The target is a carrier domain-containing protein from Sphingomonadaceae.

Target sequence: MTREEVKRVFAEELESIAPEVDLSTVTDSTNIQEYFDLDSMDIYNLLAALHQRLDVDIPDKDASELLTVKTAVDYLLPALRT

Starting antibody Fv, numbered sequentially along its heavy (HC) and light (LC) chains: VH: DVQLQESGPGLVKPSQSLSLTCSVTGYSITKGLQWNWIRQFPGNKLEWMGYINVLGITKYNPSLKNRVSITRDTSKNQFFLKLNSVTAEDTARYYCTRLRRKIAYWGQGTLVTVSA VL: DIVMTQSQKFMSTSVGDRVSITCKASQNIRNYVAWYQQKPGQSPKLLIYSASNRHTGVPDRFTGSGSGTDFTLTINNMKSEDLADYFCQQMNKGSVTFGAGTKLELK

Folding the sequences together gives this model.
Amino acid sequence: MTREEVKRVFAEELESIAPEVDLSTVTDSTNIQEYFDLDSMDIYNLLAALHQRLDVDIPDKDASELLTVKTAVDYLLPALRT
Amino acid sequence: DVQLQESGPGLVKPSQSLSLTCSVTGYSITKGLQWNWIRQFPGNKLEWMGYINVLGITKYNPSLKNRVSITRDTSKNQFFLKLNSVTAEDTARYYCTRLRRKIAYWGQGTLVTVSA
Amino acid sequence: DIVMTQSQKFMSTSVGDRVSITCKASQNIRNYVAWYQQKPGQSPKLLIYSASNRHTGVPDRFTGSGSGTDFTLTINNMKSEDLADYFCQQMNKGSVTFGAGTKLELK
Repeated sequence: MTREEVKRVFAEELESIAPEVDLSTVTDSTNIQEYFDLDSMDIYNLLAALHQRLDVDIPDKDASELLTVKTAVDYLLPALRT
Repeated sequence: DVQLQESGPGLVKPSQSLSLTCSVTGYSITKGLQWNWIRQFPGNKLEWMGYINVLGITKYNPSLKNRVSITRDTSKNQFFLKLNSVTAEDTARYYCTRLRRKIAYWGQGTLVTVSA
Repeated sequence: DIVMTQSQKFMSTSVGDRVSITCKASQNIRNYVAWYQQKPGQSPKLLIYSASNRHTGVPDRFTGSGSGTDFTLTINNMKSEDLADYFCQQMNKGSVTFGAGTKLELK
């Protein structure tokens, strides 16, 4: 998958679990947990959704890598190439 | 304890612009997700007008087209509504709000009447 | 554009009754529905979020149910203080849409 495709998947899953989110209104470096006031359940649901859609196991210790679009794509893209 | 308070003229003539201020206390408008304007017509219908987010980016209800603008002054912790070219159909109670999944903060609302 | 339809504009009821107010979304919104109560002269107050979760301080007699497109707010053991307008609401990418509201009146 390309970087743009991974970014699209991340955005779709986040916006699906937190429908108030609109990633077109932020930058890739924006901390989405702080900006959108996401709680731990939102983050947990995001991890589960990404696991199910991308077949990638994301350990809880790595949840902080998904707090910006940039770091989330940087984390997910290598995992998908294996 | 977050409070939102609307202020502005209660009477506006047709074809003029409606301008309102939301003063926020107990929470910074540079936090939270989006800060909204919502109006309620006679007959109780609620209409979301738009928001300004914590980065200053705006989104508007398409039904209002180019008539609405929302701005802010973060140093005063205020955000503003401007609605251009008003008609009697814009007569409503105007609320400023912060809406989240588990949180709904509404101002008291201010009645704006559009009349000659 | 998501339309929220409350088909009953008015409902007459009596103290002690069970009342069900319905809301239909024009497309699948999963459980992302909120219910608001508005009493005369007051701002709307959040009752139910995520279709079925009571907001803090909301009495147990208020319950929310449904998923997908069909949602219901139920008031068990109706009390006179429950006379109000009730609105369903959804949010999609920050855009907000309300139902037209249902007014509860005593017989």

Every structure and binding outcome here comes from computation rather than experiment.

## Mutant 1: HC Y51R, HC R100Y and LC K93R

These swaps leave the binder's predicted hold looser than that of the starting design, which stays the working design. Originally, HC Arg100 hydrogen-bonds to the target backbone at Phe36 and Asp37, LC Lys93 forms a salt bridge with target Glu15, and HC Tyr51 only grazes the surface. The mutant has no reliable pose, so the cause is unresolved.

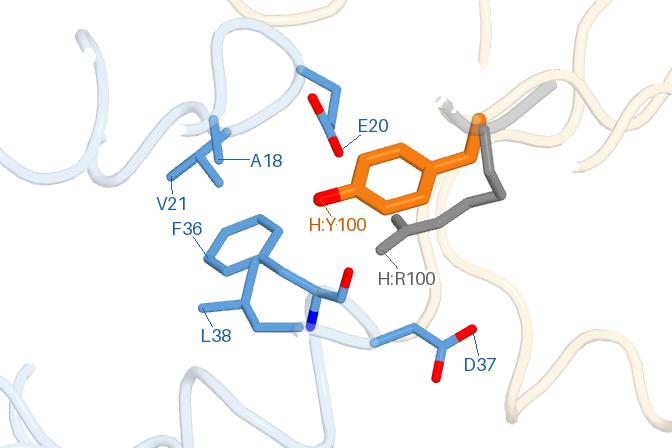
HC R100Y overlaid on the earlier pose near target Glu20, Phe36 and Asp37, with the old side chain gray, the new one orange and target residues blue. Only one of the repeated predictions is pictured each time, with dashes for its possible hydrogen bonds; the description keeps to bonds found in a majority of the models.

## Mutant 2: LC G94L

If LC G94L is introduced, the predicted verdict is impairment. LC Gly94 makes a backbone-to-backbone hydrogen bond with target Glu20, and with leucine no dependable pose emerges. So close an approach may leave little room for a side chain.

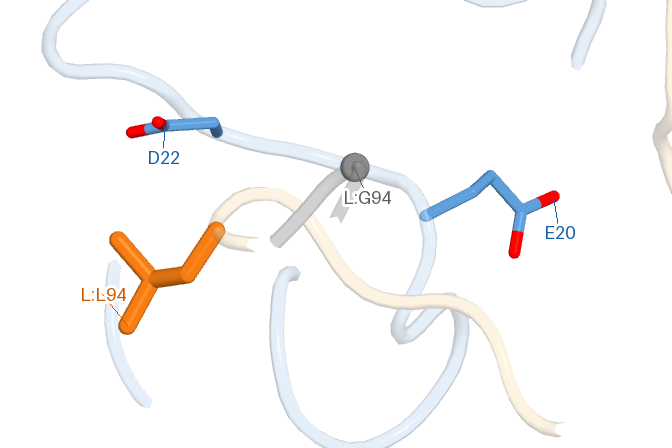
LC G94L overlaid on the earlier pose near target Glu20 and Asp22.

## Mutant 3: HC L33K, HC N53D and LC Y32Q

Introducing these swaps decreases predicted affinity. HC Leu33 and HC Asn53 both meet target Tyr35, while LC Tyr32 lies against target Ile17 and Pro19. The new pose is uncertain, but adding a carboxylate near an acidic surface and removing an aromatic ring are both plausible costs.

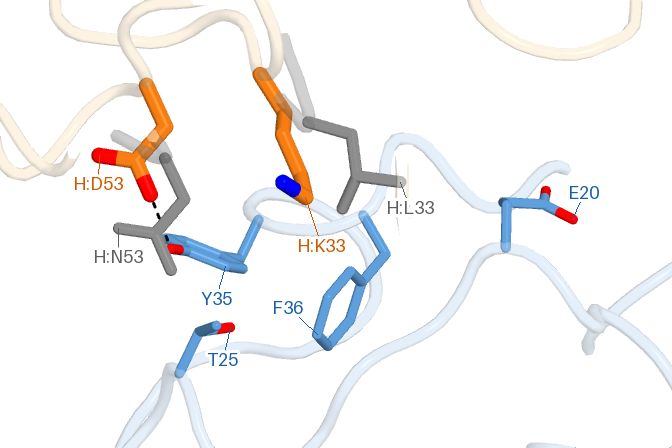
HC L33K and N53D with target Glu20, Thr25, Tyr35 and Phe36.

## Mutant 4: HC K59Y and LC K93N

This pair loosens the predicted hold. HC Lys59 and LC Lys93 form salt bridges with target Asp22 and Glu15, respectively. Neutral replacements cannot supply those charges, which may explain why the mutant finds no convincing placement.

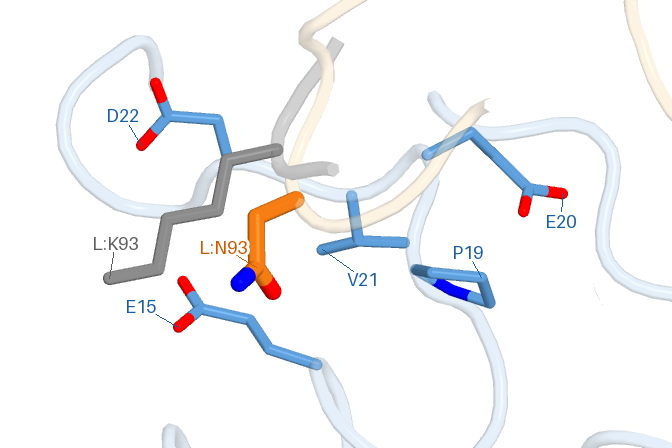
LC K93N overlaid on the earlier pose near target Glu15, Pro19 and Asp22.

## Mutant 5: HC R101L

With HC R101L, the predicted verdict is essentially no change, and the swap is not kept. The arginine pairs with target Asp42 and hydrogen-bonds to the Ile17 backbone; leucine instead rests on target Pro19. That nonpolar contact may offset the polar ones lost here and nearby.

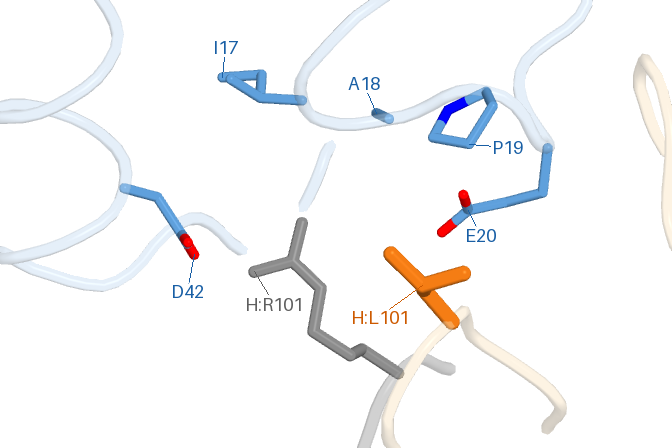
HC R101L with target Ile17, Pro19 and Asp42.

## Mutant 6: LC N92Y

Introducing LC N92Y lowers predicted affinity. The asparagine only brushes target Pro19, yet tyrosine leaves the complex without a trustworthy pose. The contacts do not explain why.

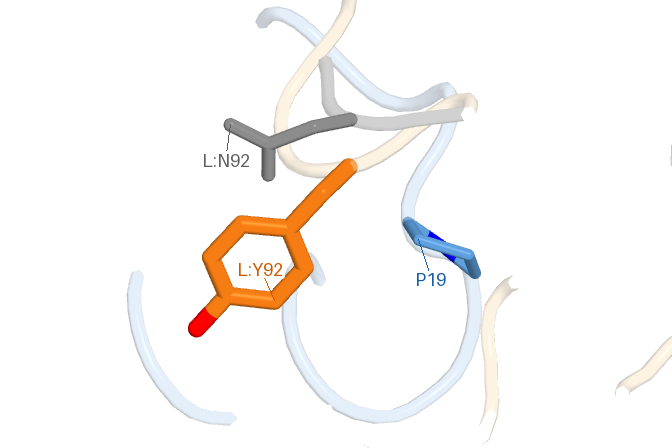
LC N92Y with target Pro19.

## Mutant 7: HC R100K

HC R100K tightens the predicted hold, and this mutant becomes the working design. Lysine gives up arginine's hydrogen bond to the target Phe36 backbone, keeps the one to Asp37, and also reaches Glu20. Meanwhile, LC Gly94 switches its backbone partner from target Glu20 to Pro19, where LC Met91 now also packs. The slimmer cation may fit better between the two acids.

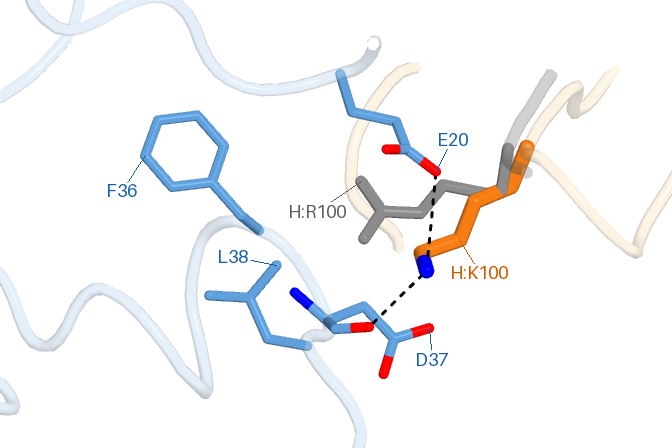
HC R100K with target Glu20, Phe36 and Asp37.

## Mutant 8: HC L33K and HC N53H

If these swaps are introduced, the predicted verdict is a large improvement, and both are carried forward. Where asparagine hydrogen-bonds to target Tyr35, HC His53 bonds to its backbone and packs against it too. HC Lys33 trades leucine's packing on target Glu20 and Phe36 for glancing contacts with Glu34, Tyr35 and Asp37. HC Lys100 gains a bond to the target Phe36 backbone, although HC Lys102 loses its salt bridge to target Asp39.

Histidine's polar ring and the added positive charge may both help. L33K also appears in mutant 3, so its value cannot be judged apart from its companions.

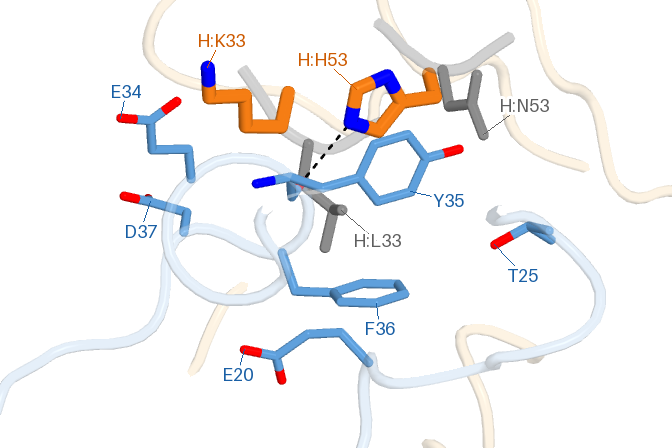
HC L33K and N53H with target Glu20, Glu34, Tyr35, Phe36 and Asp37.

## Mutant 9: HC K31R, HC I57T and LC Y32F

Introducing this trio increases predicted affinity, giving a new working design. HC Thr57 retains isoleucine's packing on target Thr25 and adds a hydrogen bond to Tyr35. LC Phe32 forgoes tyrosine's hydrogen bonds to the target backbone but lies along Ser16 through Pro19. HC Arg31, like the lysine before it, hardly reaches target Asp37. The new bond and broader ring contact are plausible contributors, though neither is isolated.

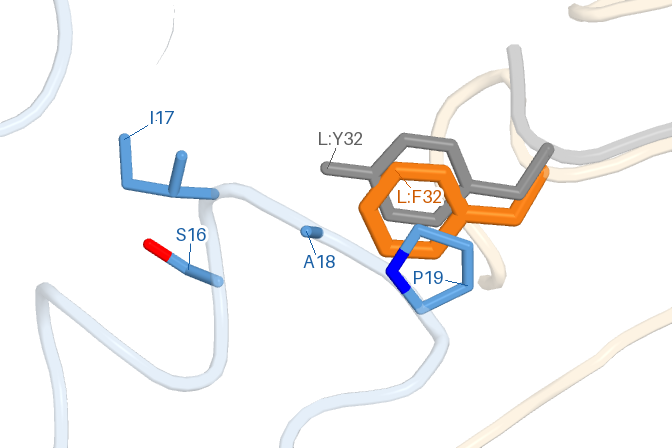
LC Y32F with target Ser16, Ile17, Ala18 and Pro19.

## Mutant 10: HC K33I, HC Y51L and LC R30N

These swaps leave the predicted hold far looser than the working design's. HC Ile33 extends lysine's contact with target Asp37 to Glu20 and Phe36, but HC His53 and HC Lys100 lose their bonds to the target backbone at Tyr35 and Phe36. HC Leu51 drops a marginal contact, and LC Asn30 only skims target Ser16, where arginine packs. Extra packing apparently cannot repay the lost bonds and positive charges.

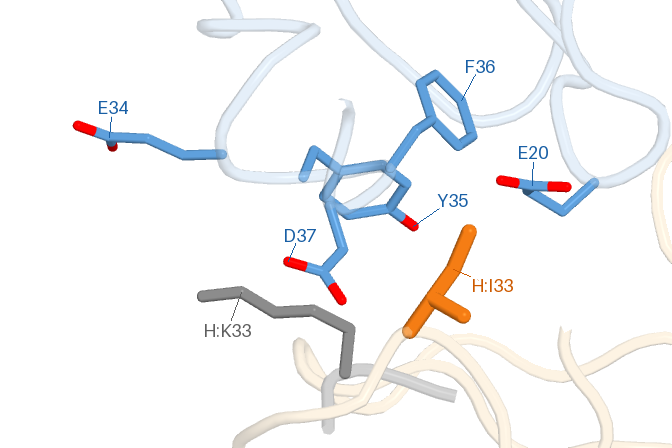
HC K33I with target Glu20, Phe36 and Asp37.

## Mutant 11: HC H53V and LC M91I

Here the predicted verdict is severe impairment. HC Val53 still touches target Tyr35, but its side chain cannot hydrogen-bond, and HC Thr57 also loses its bond to that tyrosine. LC Ile91 keeps methionine's contact with target Pro19 but not Glu20, perhaps because the branched side chain has less reach.

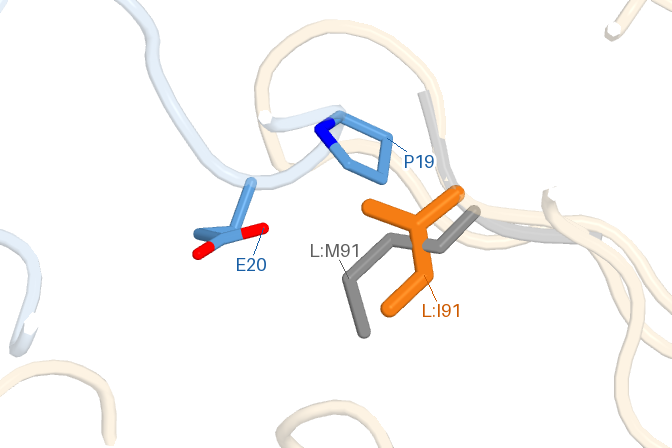
LC M91I with target Pro19 and Glu20.

## Mutant 12: HC T57L and HC R98I

Introducing this pair sharply decreases predicted affinity. HC Leu57 lacks threonine's hydroxyl and only grazes target Thr25 and Tyr35. HC Ile98 forfeits arginine's salt bridge to target Asp37, and HC Lys100 loses its salt bridge and backbone bonds. The polar contacts around target Asp37 seem to depend on one another.

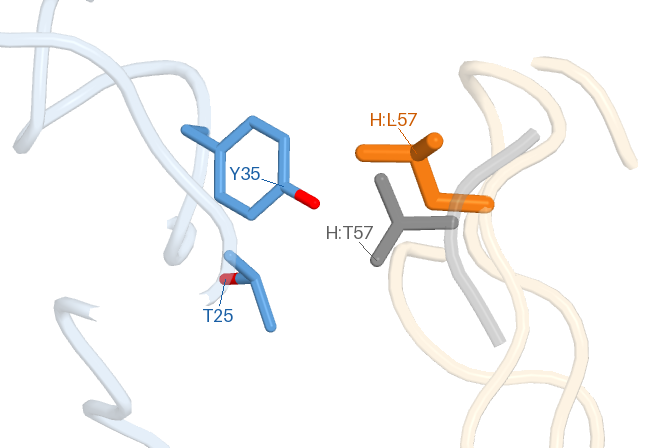
HC T57L with target Thr25 and Tyr35.

## Mutant 13: LC F32Y and LC G94S

These swaps leave the predicted hold much looser. LC Tyr32 recovers backbone bonds to target Ser16 and Ile17, but its packing shrinks to Pro19. LC Ser94 loses glycine's backbone bond to that proline. This fits the crowding inferred from G94L, although the tyrosine may share responsibility.

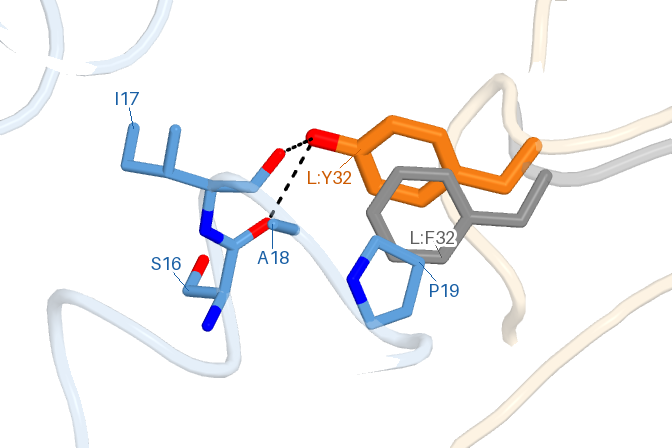
LC F32Y with target Ser16, Ile17, Ala18 and Pro19.

## Mutant 14: HC H53N and HC K100R

If both starting residues are restored, the predicted verdict is strong impairment. HC Asn53 still bonds to target Tyr35, but histidine's backbone bond is gone. HC Arg100 pairs with target Asp37, losing lysine's backbone bonds and Glu20 salt bridge. HC Arg98 loses its own bridge to target Asp37, suggesting that the arginines compete.

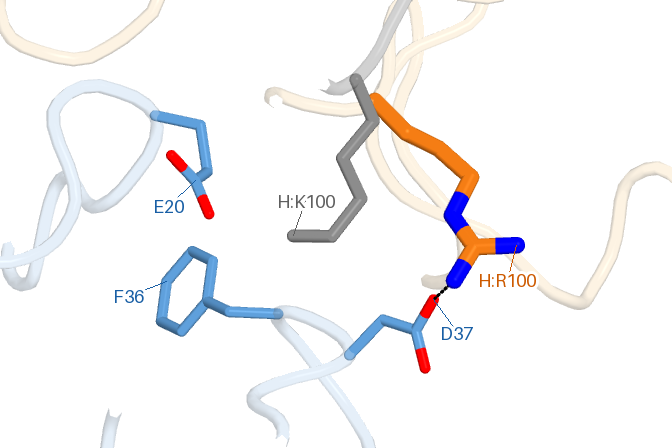
HC K100R with target Glu20, Phe36 and Asp37.

## Mutant 15: HC R31Y and LC K93N

Introducing these swaps greatly reduces predicted affinity. HC Tyr31 loses arginine's faint contact with target Asp37. LC Asn93 preserves the backbone bond to target Pro19 and adds one to Val21, but surrenders the Glu15 salt bridge. As in mutant 4, removing positive charges probably costs attraction to this acidic surface.

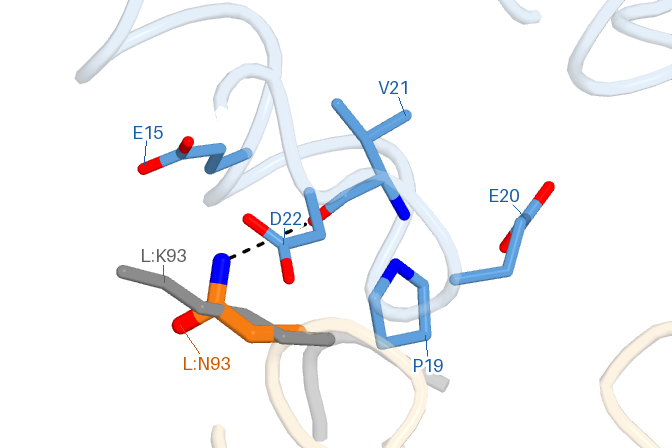
LC K93N with target Glu15, Pro19, Val21 and Asp22.

## What the target asks of a binder

The best design is mutant 9, predicted to bind far better than the start. It carries HC K31R, L33K, N53H, I57T and R100K, plus LC Y32F.

Final sequence: VH: DVQLQESGPGLVKPSQSLSLTCSVTGYSITRGKQWNWIRQFPGNKLEWMGYIHVLGTTKYNPSLKNRVSITRDTSKNQFFLKLNSVTAEDTARYYCTRLKRKIAYWGQGTLVTVSA VL: DIVMTQSQKFMSTSVGDRVSITCKASQNIRNFVAWYQQKPGQSPKLLIYSASNRHTGVPDRFTGSGSGTDFTLTINNMKSEDLADYFCQQMNKGSVTFGAGTKLELK

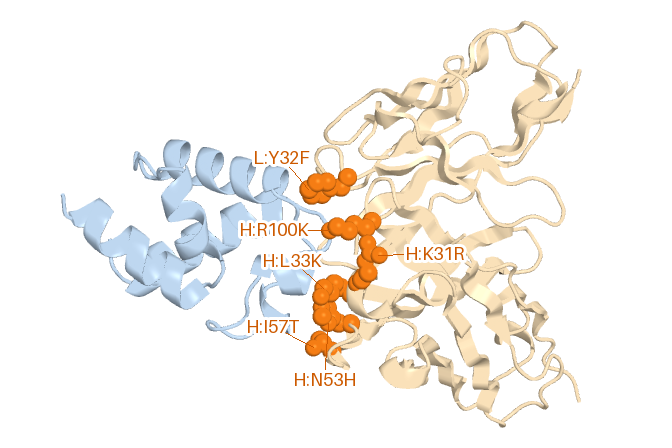
The whole final complex, with the target pale blue, the binder pale orange and side chains that differ from the start as orange spheres.

The predictions favor cations facing the target's acids: HC Lys59 at Asp22, HC Arg98 at Asp37, HC Lys100 between Glu20 and Asp37, and LC Lys93 at Glu15. HC Arg101 pairs with target Asp39 and Asp42, although leucine fares about equally in the starting design.

At target Tyr35, they favor side chains that can hydrogen-bond, as HC His53 and HC Thr57 do. Along target Ser16 to Glu20, they favor nonpolar packing from LC Phe32 and LC Met91, with LC Gly94 allowing the backbones to meet.

They disfavor a side chain at LC 94, tyrosine at LC 92 and arginine in place of HC Lys100. Replacing several polar or positive residues with neutral or hydrophobic ones also fares poorly, though those combined swaps leave each position's share uncertain.